Biochemist: What surface does this nanobody cover on YybR, the putative HTH-type transcriptional regulator?

Structural biologist: A largely helical patch with adjoining loops, mixing hydrophobic and charged side chains. The starting design meets it mainly through CDR2.

Biochemist: The target sequence is MTKPTQKRGTGCPVTFALDSFGDRWSLIIIRDIMVHGKKTYTAFLESDESIATNILINRLKQLETDGIVKKTRDPENRRSYTYTLTSKGRDLAPVLMEMIRWSGKYDTRPEAMKDAANAITQDPEDFERRLRETAP

The starting binder is QVKLQESGGGLVQPGESLTLSCAVSVRGHSAPKLGWYRQAPGKQREMVASIYGVRILVYLDSVKGRFTVSRDNTKNTVKLQMNSLKPEDTAIYYCNAAVSSSRRRYNYWGQGTQVTVSS

This is the structural model for those sequences.
Amino acid sequence: MTKPTQKRGTGCPVTFALDSFGDRWSLIIIRDIMVHGKKTYTAFLESDESIATNILINRLKQLETDGIVKKTRDPENRRSYTYTLTSKGRDLAPVLMEMIRWSGKYDTRPEAMKDAANAITQDPEDFERRLRETAP
Amino acid sequence: QVKLQESGGGLVQPGESLTLSCAVSVRGHSAPKLGWYRQAPGKQREMVASIYGVRILVYLDSVKGRFTVSRDNTKNTVKLQMNSLKPEDTAIYYCNAAVSSSRRRYNYWGQGTQVTVSS
Repeated sequence: MTKPTQKRGTGCPVTFALDSFGDRWSLIIIRDIMVHGKKTYTAFLESDESIATNILINRLKQLETDGIVKKTRDPENRRSYTYTLTSKGRDLAPVLMEMIRWSGKYDTRPEAMKDAANAITQDPEDFERRLRETAP
Repeated sequence: QVKLQESGGGLVQPGESLTLSCAVSVRGHSAPKLGWYRQAPGKQREMVASIYGVRILVYLDSVKGRFTVSRDNTKNTVKLQMNSLKPEDTAIYYCNAAVSSSRRRYNYWGQGTQVTVSS
């Protein structure tokens, strides 16, 4: 079991990024917001990668603390919360796009989905705009 | 178990529009990739448009700007809005769902709906 957060003071921008979202789950949560329009804890639990409840709780808290997501009470259901991206969070769209480009180049397995890489190739500016628009 | 049922095909004049709809039933599977393919007589089936999640869209180059794929999460449907139709768009259009199960992807197909654009 790894500790949830350790911020390293080396000044390296790669290290800063890894300390913010370099675990196996933080960027999957961001993807679920950007690509699938997910907003709620229950929706995030239904990820294709099957995130465990204790991990999801911890990662959502860390993303909120880091100012990447904002947790607000659902105005139509006061017992539930929604998670949306902040401006800092939406700036992760180009980061996901470069990960997608890299994966599209190197993942040769038969089950590899090339849809996102193809969409970026077709119109990268439109792709980024769609990721940054987190409402339908 | 995945069931797909298309509707909305027909005969139209060049320049007119059609909306194709596909009712999607996916039991035991999450968030499939949905799309539309077409097959003209004597040609191979080709991808026309696909949607993954709500925001990842891919189009055949010859239809980009004229066709729009969308999905309705509440009605479990996927639609293809086809504007500015040309005789070259004449084909049988098939709804497709690609679902992941046990680290494999499986493709399911509807029966097809005919779109004919008169010349």

Numbering is sequential along each chain, with no antibody scheme. Each step makes substitutions in the template, the best binder so far.

Structural biologist: Every structure and effect here is a computed prediction about the interface, and none is measured.

Biochemist: Is Val58→Phe with Tyr59→Trp expected to keep, gain or lose binding?

Structural biologist: Likely to lose binding. In CDR2, Val58 rests against target Asp115 and Ala119, while the Tyr59 backbone hydrogen-bonds to target Gln122. The variant has no reliable pose. Enlarging both neighbours may crowd that helix.

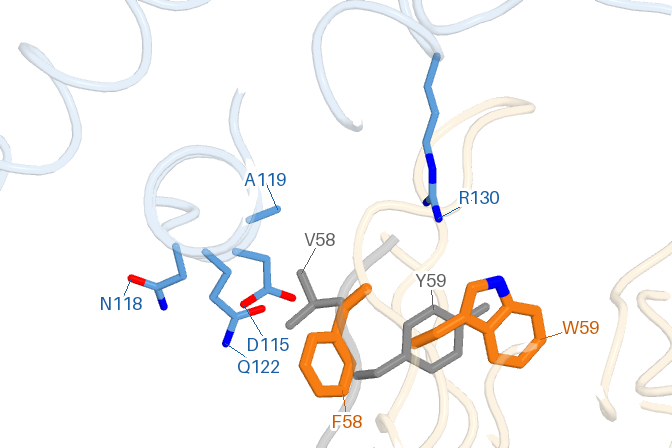
Val58→Phe and Tyr59→Trp near target Asp115, Ala119 and Gln122, with old side chains gray, new ones orange and target residues blue. The close-ups each come from a single predicted structure, whose polar contacts are dashed; the text counts only contacts that most of the models share.

Biochemist: Would Tyr52→Asn with Arg105→Tyr help or hurt?

Structural biologist: Hurt badly, by prediction. Tyr52 in CDR2 lies against target Val35, His36 and Met113, and Arg105 in CDR3 also touches that methionine. No convincing complex emerges. A small, polar asparagine probably cannot replace the ring's broad contact, though either substitution could contribute.

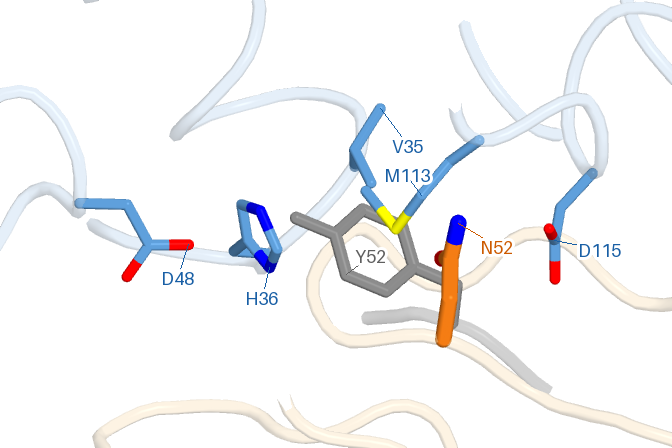
Tyr52→Asn, overlaid on the template's pose, near target Val35, His36 and Met113.

Biochemist: Does Val54→Ile with Tyr59→Phe tend to improve or spoil binding?

Structural biologist: It tends to improve it in the model, and this becomes the template. Like valine, Ile54 in CDR2 makes a backbone-to-backbone hydrogen bond with target Val35 and touches His36, but it also reaches Gly37. Phe59 keeps the backbone bond to target Gln122, which needs no hydroxyl. The extra reach may explain the gain, but the pair is not separated.

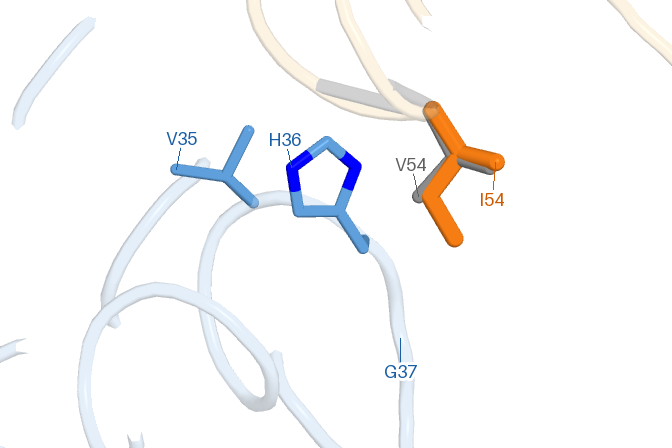
Val54→Ile beside target Val35, His36 and Gly37.

Biochemist: Consider Arg55→His with Val58→Arg. Does it raise, lower or preserve binding?

Structural biologist: It lowers predicted binding sharply. Arg55 in CDR2 hydrogen-bonds to the backbone of target Met34 and Glu133 and leans on Arg130. Val58 fits against target Asp115, Asn118 and Ala119, where a long, charged chain may be awkward. Without a dependable pose, I cannot divide the blame.

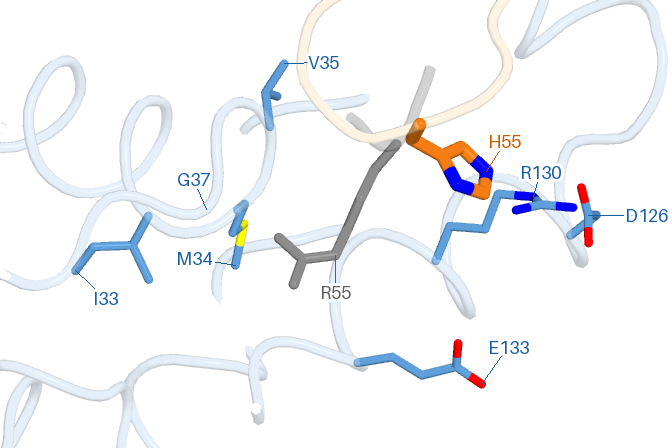
Arg55→His, overlaid on the template's pose, near target Met34, Arg130 and Glu133.

Biochemist: Is Phe59→Arg with Arg105→Ile harmful or helpful?

Structural biologist: Very harmful, the prediction suggests, and the binder's placement becomes uncertain. The template's Phe59 bonds to target Gln122 through its backbone, and Arg105 touches target Met113. In principle the new residues could do both jobs, so these contacts don't explain the loss.

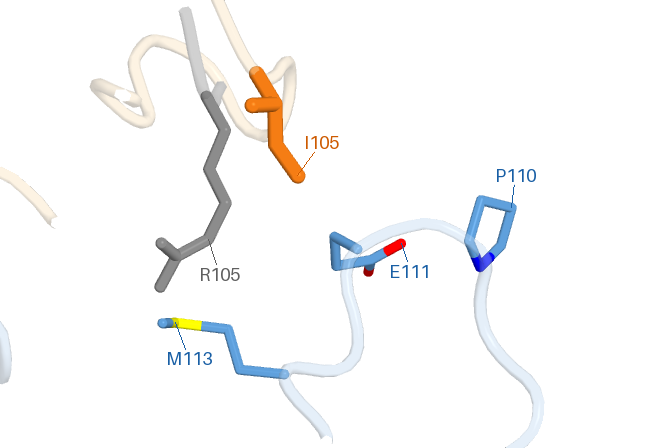
Arg105→Ile, overlaid on the template's pose, near target Glu111 and Met113.

Biochemist: Should Tyr52→Leu with Ile54→Asn keep, gain or lose binding?

Structural biologist: Likely to lose a great deal. Tyr52 and Ile54 together cover target Val35 and His36, extending to Met113 and Gly37 respectively. The variant finds no trustworthy pose, perhaps because losing the ring and making its neighbour polar removes too much nonpolar contact.

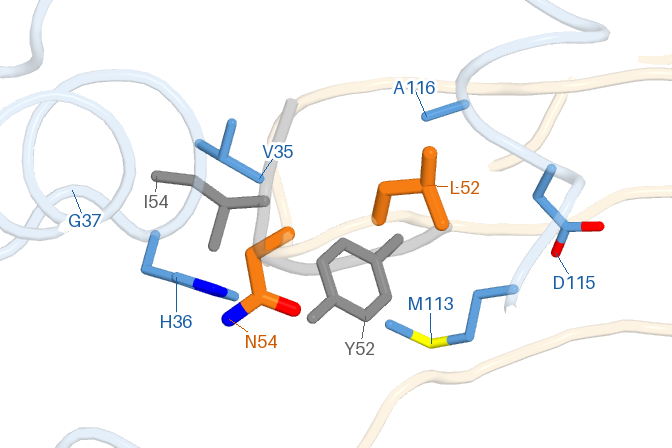
Tyr52→Leu and Ile54→Asn near target Val35, His36, Gly37 and Met113.

Biochemist: Would Tyr52→Trp with Arg55→His help or hurt?

Structural biologist: Neither, really, in the model, so the template stays. Trp52 trades target His36 for Ile100 and Ala116. His55 keeps the bond to target Met34 and adds Val35 contact, but loses Glu133. The pose shifts: binder Leu57 and Arg105 gain contacts while Ile54 and Ile56 shed some, which may even out. Since histidine is tolerated here, Arg58 looks the likelier culprit earlier.

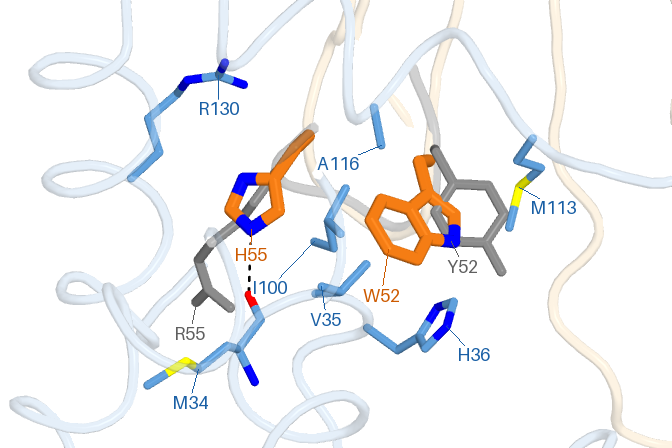
Tyr52→Trp and Arg55→His near target Met34, Val35, Ile100, Ala116 and Arg130.

Biochemist: Does Lys33→Gln with Ile54→Arg tend to improve or spoil binding?

Structural biologist: It tends to spoil predicted binding severely, leaving no credible pose. Lys33 in CDR1 touches target Met113 and forms a salt bridge with Asp115, which neutral glutamine cannot do. Arginine also brings length and charge to Ile54's place beside target His36 and Gly37. Either could be costly.

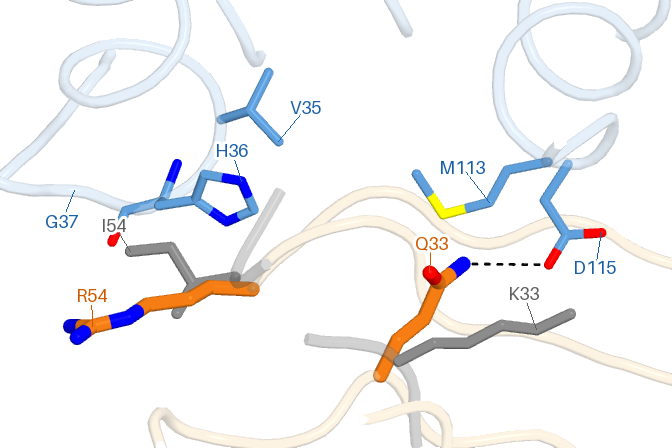
Lys33→Gln and Ile54→Arg near target His36, Gly37, Met113 and Asp115.

Biochemist: Consider Tyr52→Met with Ile56→Trp. Is binding raised, lowered or preserved?

Structural biologist: Greatly lowered, as computed, with no settled complex. Ile56 in CDR2 nestles among target Val35, Ala116 and Phe127, where tryptophan may be too bulky. Flexible methionine, meanwhile, replaces the flat Tyr52 ring against target Val35, His36 and Met113, so hydrophobicity alone seems insufficient.

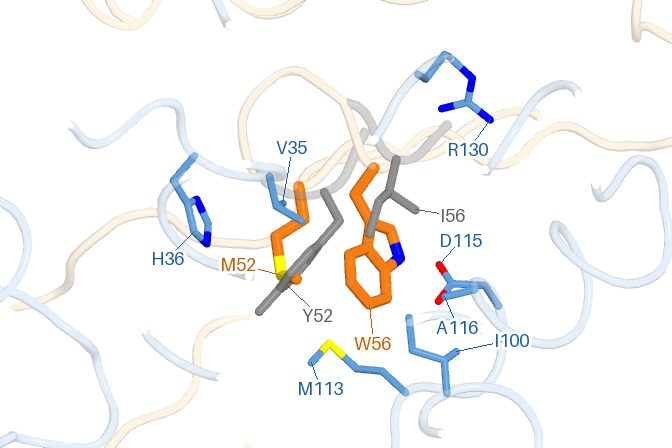
Tyr52→Met and Ile56→Trp near target Val35, His36, Met113 and Ala116.

Biochemist: Is Ile54→Leu with Arg105→Val harmful or helpful?

Structural biologist: Neither, apparently: predicted binding hardly moves, and the template stays. Leu54 keeps the backbone bond to target Val35 and the His36 contact, giving up Gly37. Val105 touches target Glu111 instead of Met113. Both positions seem to have some latitude, and arginine is evidently dispensable at 105.

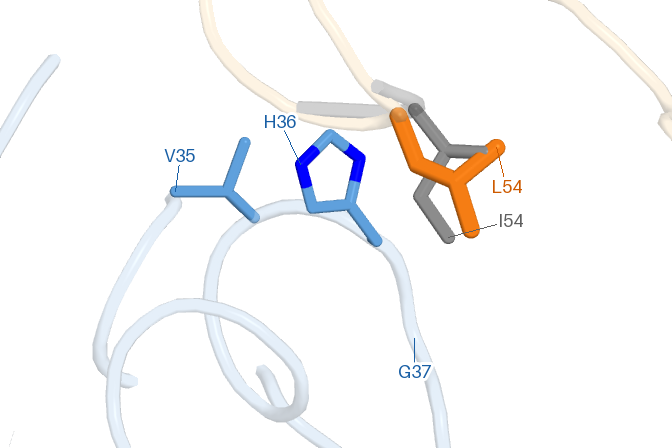
Ile54→Leu beside target Val35, His36 and Gly37.

Biochemist: Is Tyr52→Trp with Phe59→Tyr expected to keep, gain or lose binding?

Structural biologist: Likely to gain binding, and both enter the template. Trp52 keeps target Val35 and Met113 and exchanges His36 for Arg31, Ile100 and Ala116. Tyr59 retains the backbone bond to target Gln122. Binder Ser100 now meets target Asp48, while binder Ile56 leaves target Ala116. The larger ring plausibly fills this mostly hydrophobic site better, though the restored tyrosine may contribute.

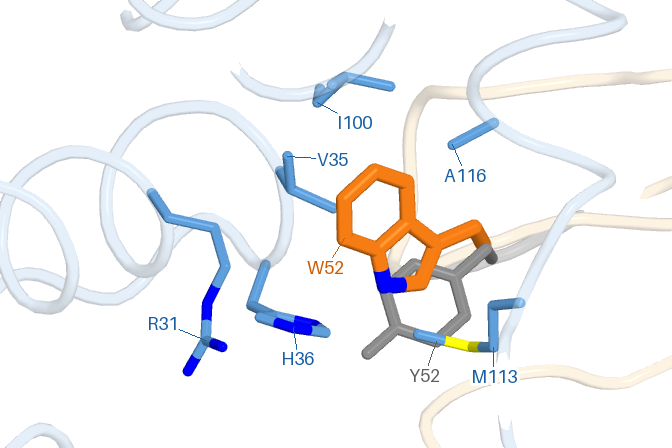
Tyr52→Trp among target Arg31, Val35, Ile100, Met113 and Ala116.

Biochemist: Would Gly53→Ala with Ile54→Val help or hurt?

Structural biologist: The prediction says hurt, considerably, and offers no firm pose. Gly53 only grazes target Val35 and His36, next to Ile54's backbone bond with that valine. Val54 makes the same bond in the starting design, so I suspect the alanine. This CDR2 turn may need glycine's backbone freedom or lack room for a methyl.

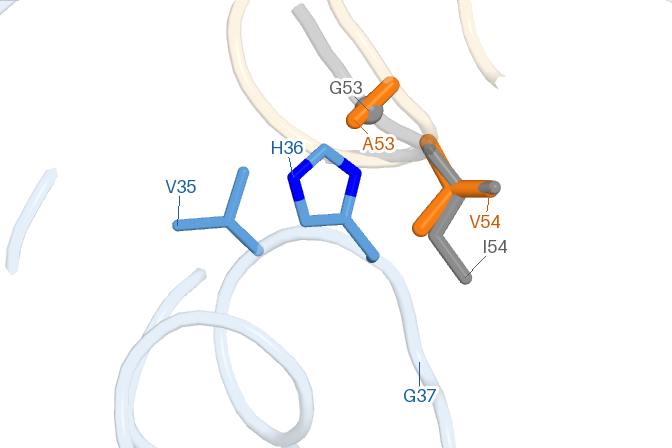
Gly53→Ala and Ile54→Val beside target Val35, His36 and Gly37.

Biochemist: Does Arg55→His with Val58→Leu tend to improve or spoil binding?

Structural biologist: It improves predicted binding greatly, giving a new template. Arg55 bonds to the backbone of target Ile33, Met34 and Glu133. His55 keeps Met34 and now hydrogen-bonds with target Arg130, including through its own backbone. Leu58 extends valine's contact with target Asp115 and Ala119 to Asn118 and Gln122. Histidine brings no net gain in its earlier pairings, so the longer leucine, or the combination, may be what matters.

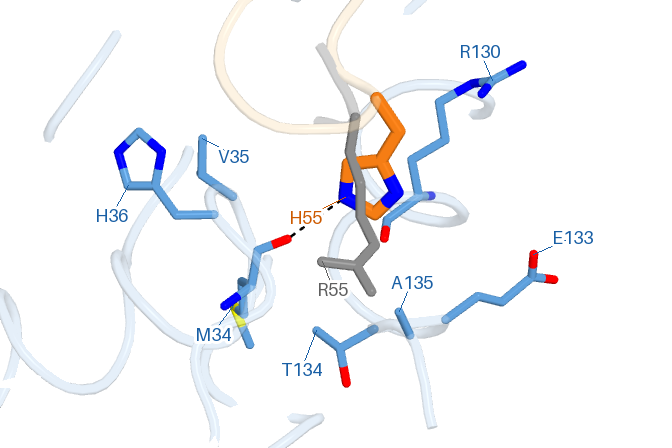
Arg55→His near target Met34, Arg130 and Glu133.

Biochemist: Consider Leu57→Phe with Leu58→Gly. Does it raise, lower or preserve binding?

Structural biologist: Lowers it, according to the model. Phe57 in CDR2 leans on target Arg130 as leucine does. Gly58, however, merely brushes target Ala119, abandoning Asp115, Asn118 and Gln122, and binder Lys33 packs less against that aspartate. The missing leucine side chain is the likelier cause.

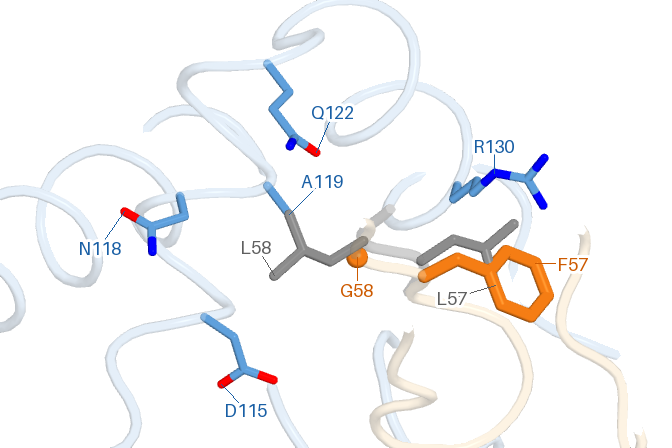
Leu57→Phe and Leu58→Gly near target Asp115, Asn118, Ala119, Gln122 and Arg130.

Biochemist: Is Leu57→Glu with Ser100→Phe harmful or helpful?

Structural biologist: Neither, as predicted, so neither is adopted. Glu57 turns simple contact with target Arg130 into a salt bridge. In CDR3, Ser100 rests on target Asp48, whereas Phe100 only skims it and Met113. Binder Asp61 also loses its hydrogen bond to target Gln122. These losses may offset the new charge pair.

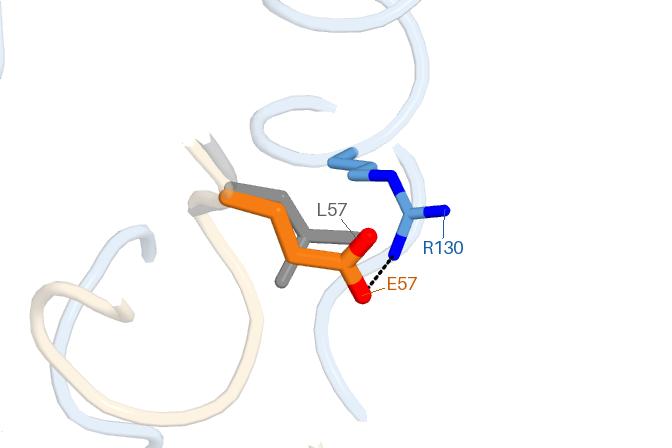
Leu57→Glu beside target Arg130.

Biochemist: Should Leu57→Trp with Arg105→Asn keep, gain or lose binding?

Structural biologist: Likely to lose it heavily. Trp57 still touches target Arg130, and Asn105 preserves arginine's contact and hydrogen bond with target Glu111. Binder Ile56 gains target Leu131, but the His55 backbone loses its bond to target Arg130. Tryptophan's bulk may disturb the loop, though the contacts hardly explain so large a drop.

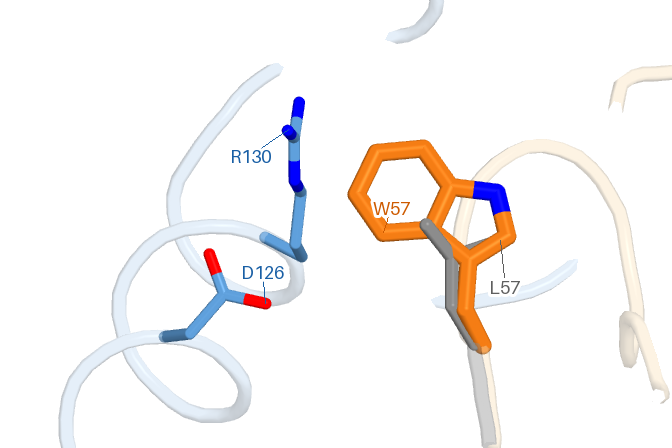
Leu57→Trp near target Asp126 and Arg130.

Biochemist: Would Ile54→Ser with Tyr59→Asn help or hurt?

Structural biologist: Hurt markedly, in the model. Ser54 keeps the backbone bond to target Val35 but loses His36. Asn59 bonds to target Asn118 instead of Gln122. Binder Met47 gains packing on target Asp115 as Lys33 loses it, and His55 forfeits its bonds to target Arg130. The larger side chains may help seat the whole loop.

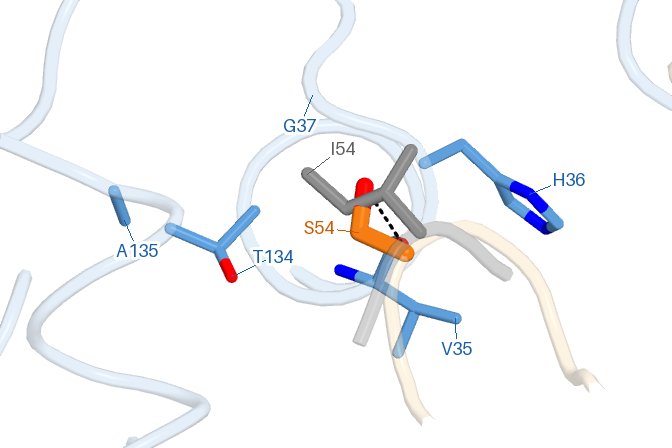
Ile54→Ser near target Val35, His36 and Gly37.

Biochemist: Does His55→Met with Leu58→Lys tend to improve or spoil binding?

Structural biologist: It spoils predicted binding badly. Met55 touches target Val35, Phe127, Arg130 and Leu131, but loses histidine's hydrogen bonds to Met34 and Arg130. Lys58 finds no stable partner along leucine's helix. The pose shifts, and although binder Ile54, Ile56 and Leu57 make new contacts, the links from binder Ser50, Ile56 and Tyr59 to target Asp115, Phe127 and Gln122, respectively, disappear. The new packing apparently cannot compensate.

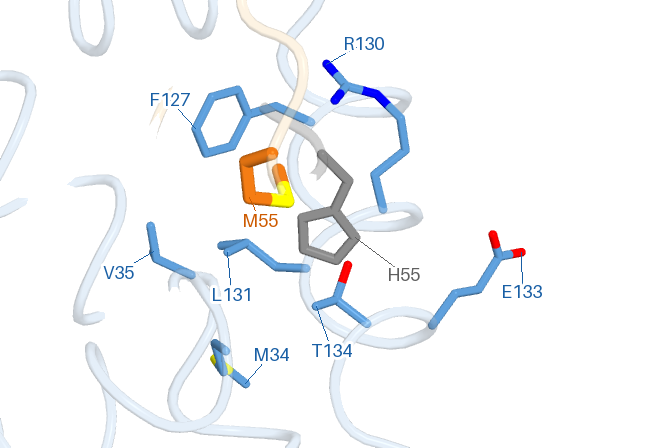
His55→Met near target Met34, Val35, Phe127, Arg130 and Leu131.

Biochemist: Which design is best overall?

Structural biologist: The one carrying Val54→Ile, Tyr52→Trp, Arg55→His and Val58→Leu, with position 59 back at tyrosine. Its interface is confidently modelled, and it is predicted to bind far better than the start.

Its sequence is QVKLQESGGGLVQPGESLTLSCAVSVRGHSAPKLGWYRQAPGKQREMVASIWGIHILLYLDSVKGRFTVSRDNTKNTVKLQMNSLKPEDTAIYYCNAAVSSSRRRYNYWGQGTQVTVSS

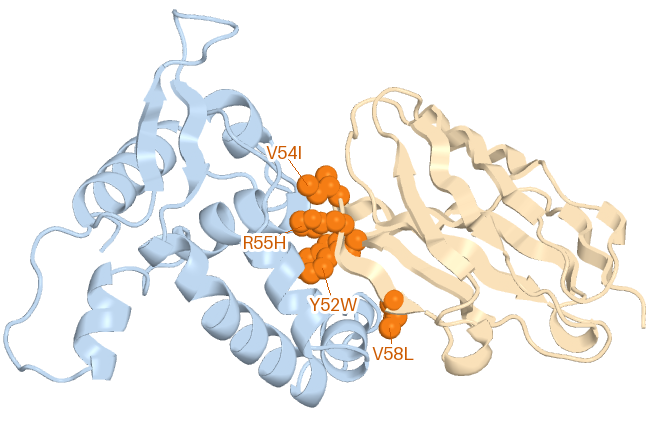
The final complex, with the target pale blue, the binder pale orange and side chains that differ from the start as orange spheres.

Biochemist: So what does this target want from a binder?

Structural biologist: The predictions favor a closely fitted CDR2, though the substitutions come in pairs, so individual preferences are inferences. They favor a large aromatic at binder 52, ideally tryptophan, against target Val35, Ile100 and Met113, followed by glycine. Position 54 suits a branched aliphatic residue with its backbone bonded to target Val35. Position 55 suits a hydrogen-bonding side chain toward target Met34, best as histidine alongside Leu58, which lies along the target helix from Asp115 to Gln122.

They also favor keeping binder Ile56 against target Phe127, Tyr or Phe at 59, and Lys33 paired with target Asp115. Binder positions 57, 100 and 105 allow some variation. What they disfavor is losing the ring at 52 or 59, polar residues at 54, methionine at 55, tryptophan at 56, 57 or 59, and glycine, an aromatic or a positive charge at 58.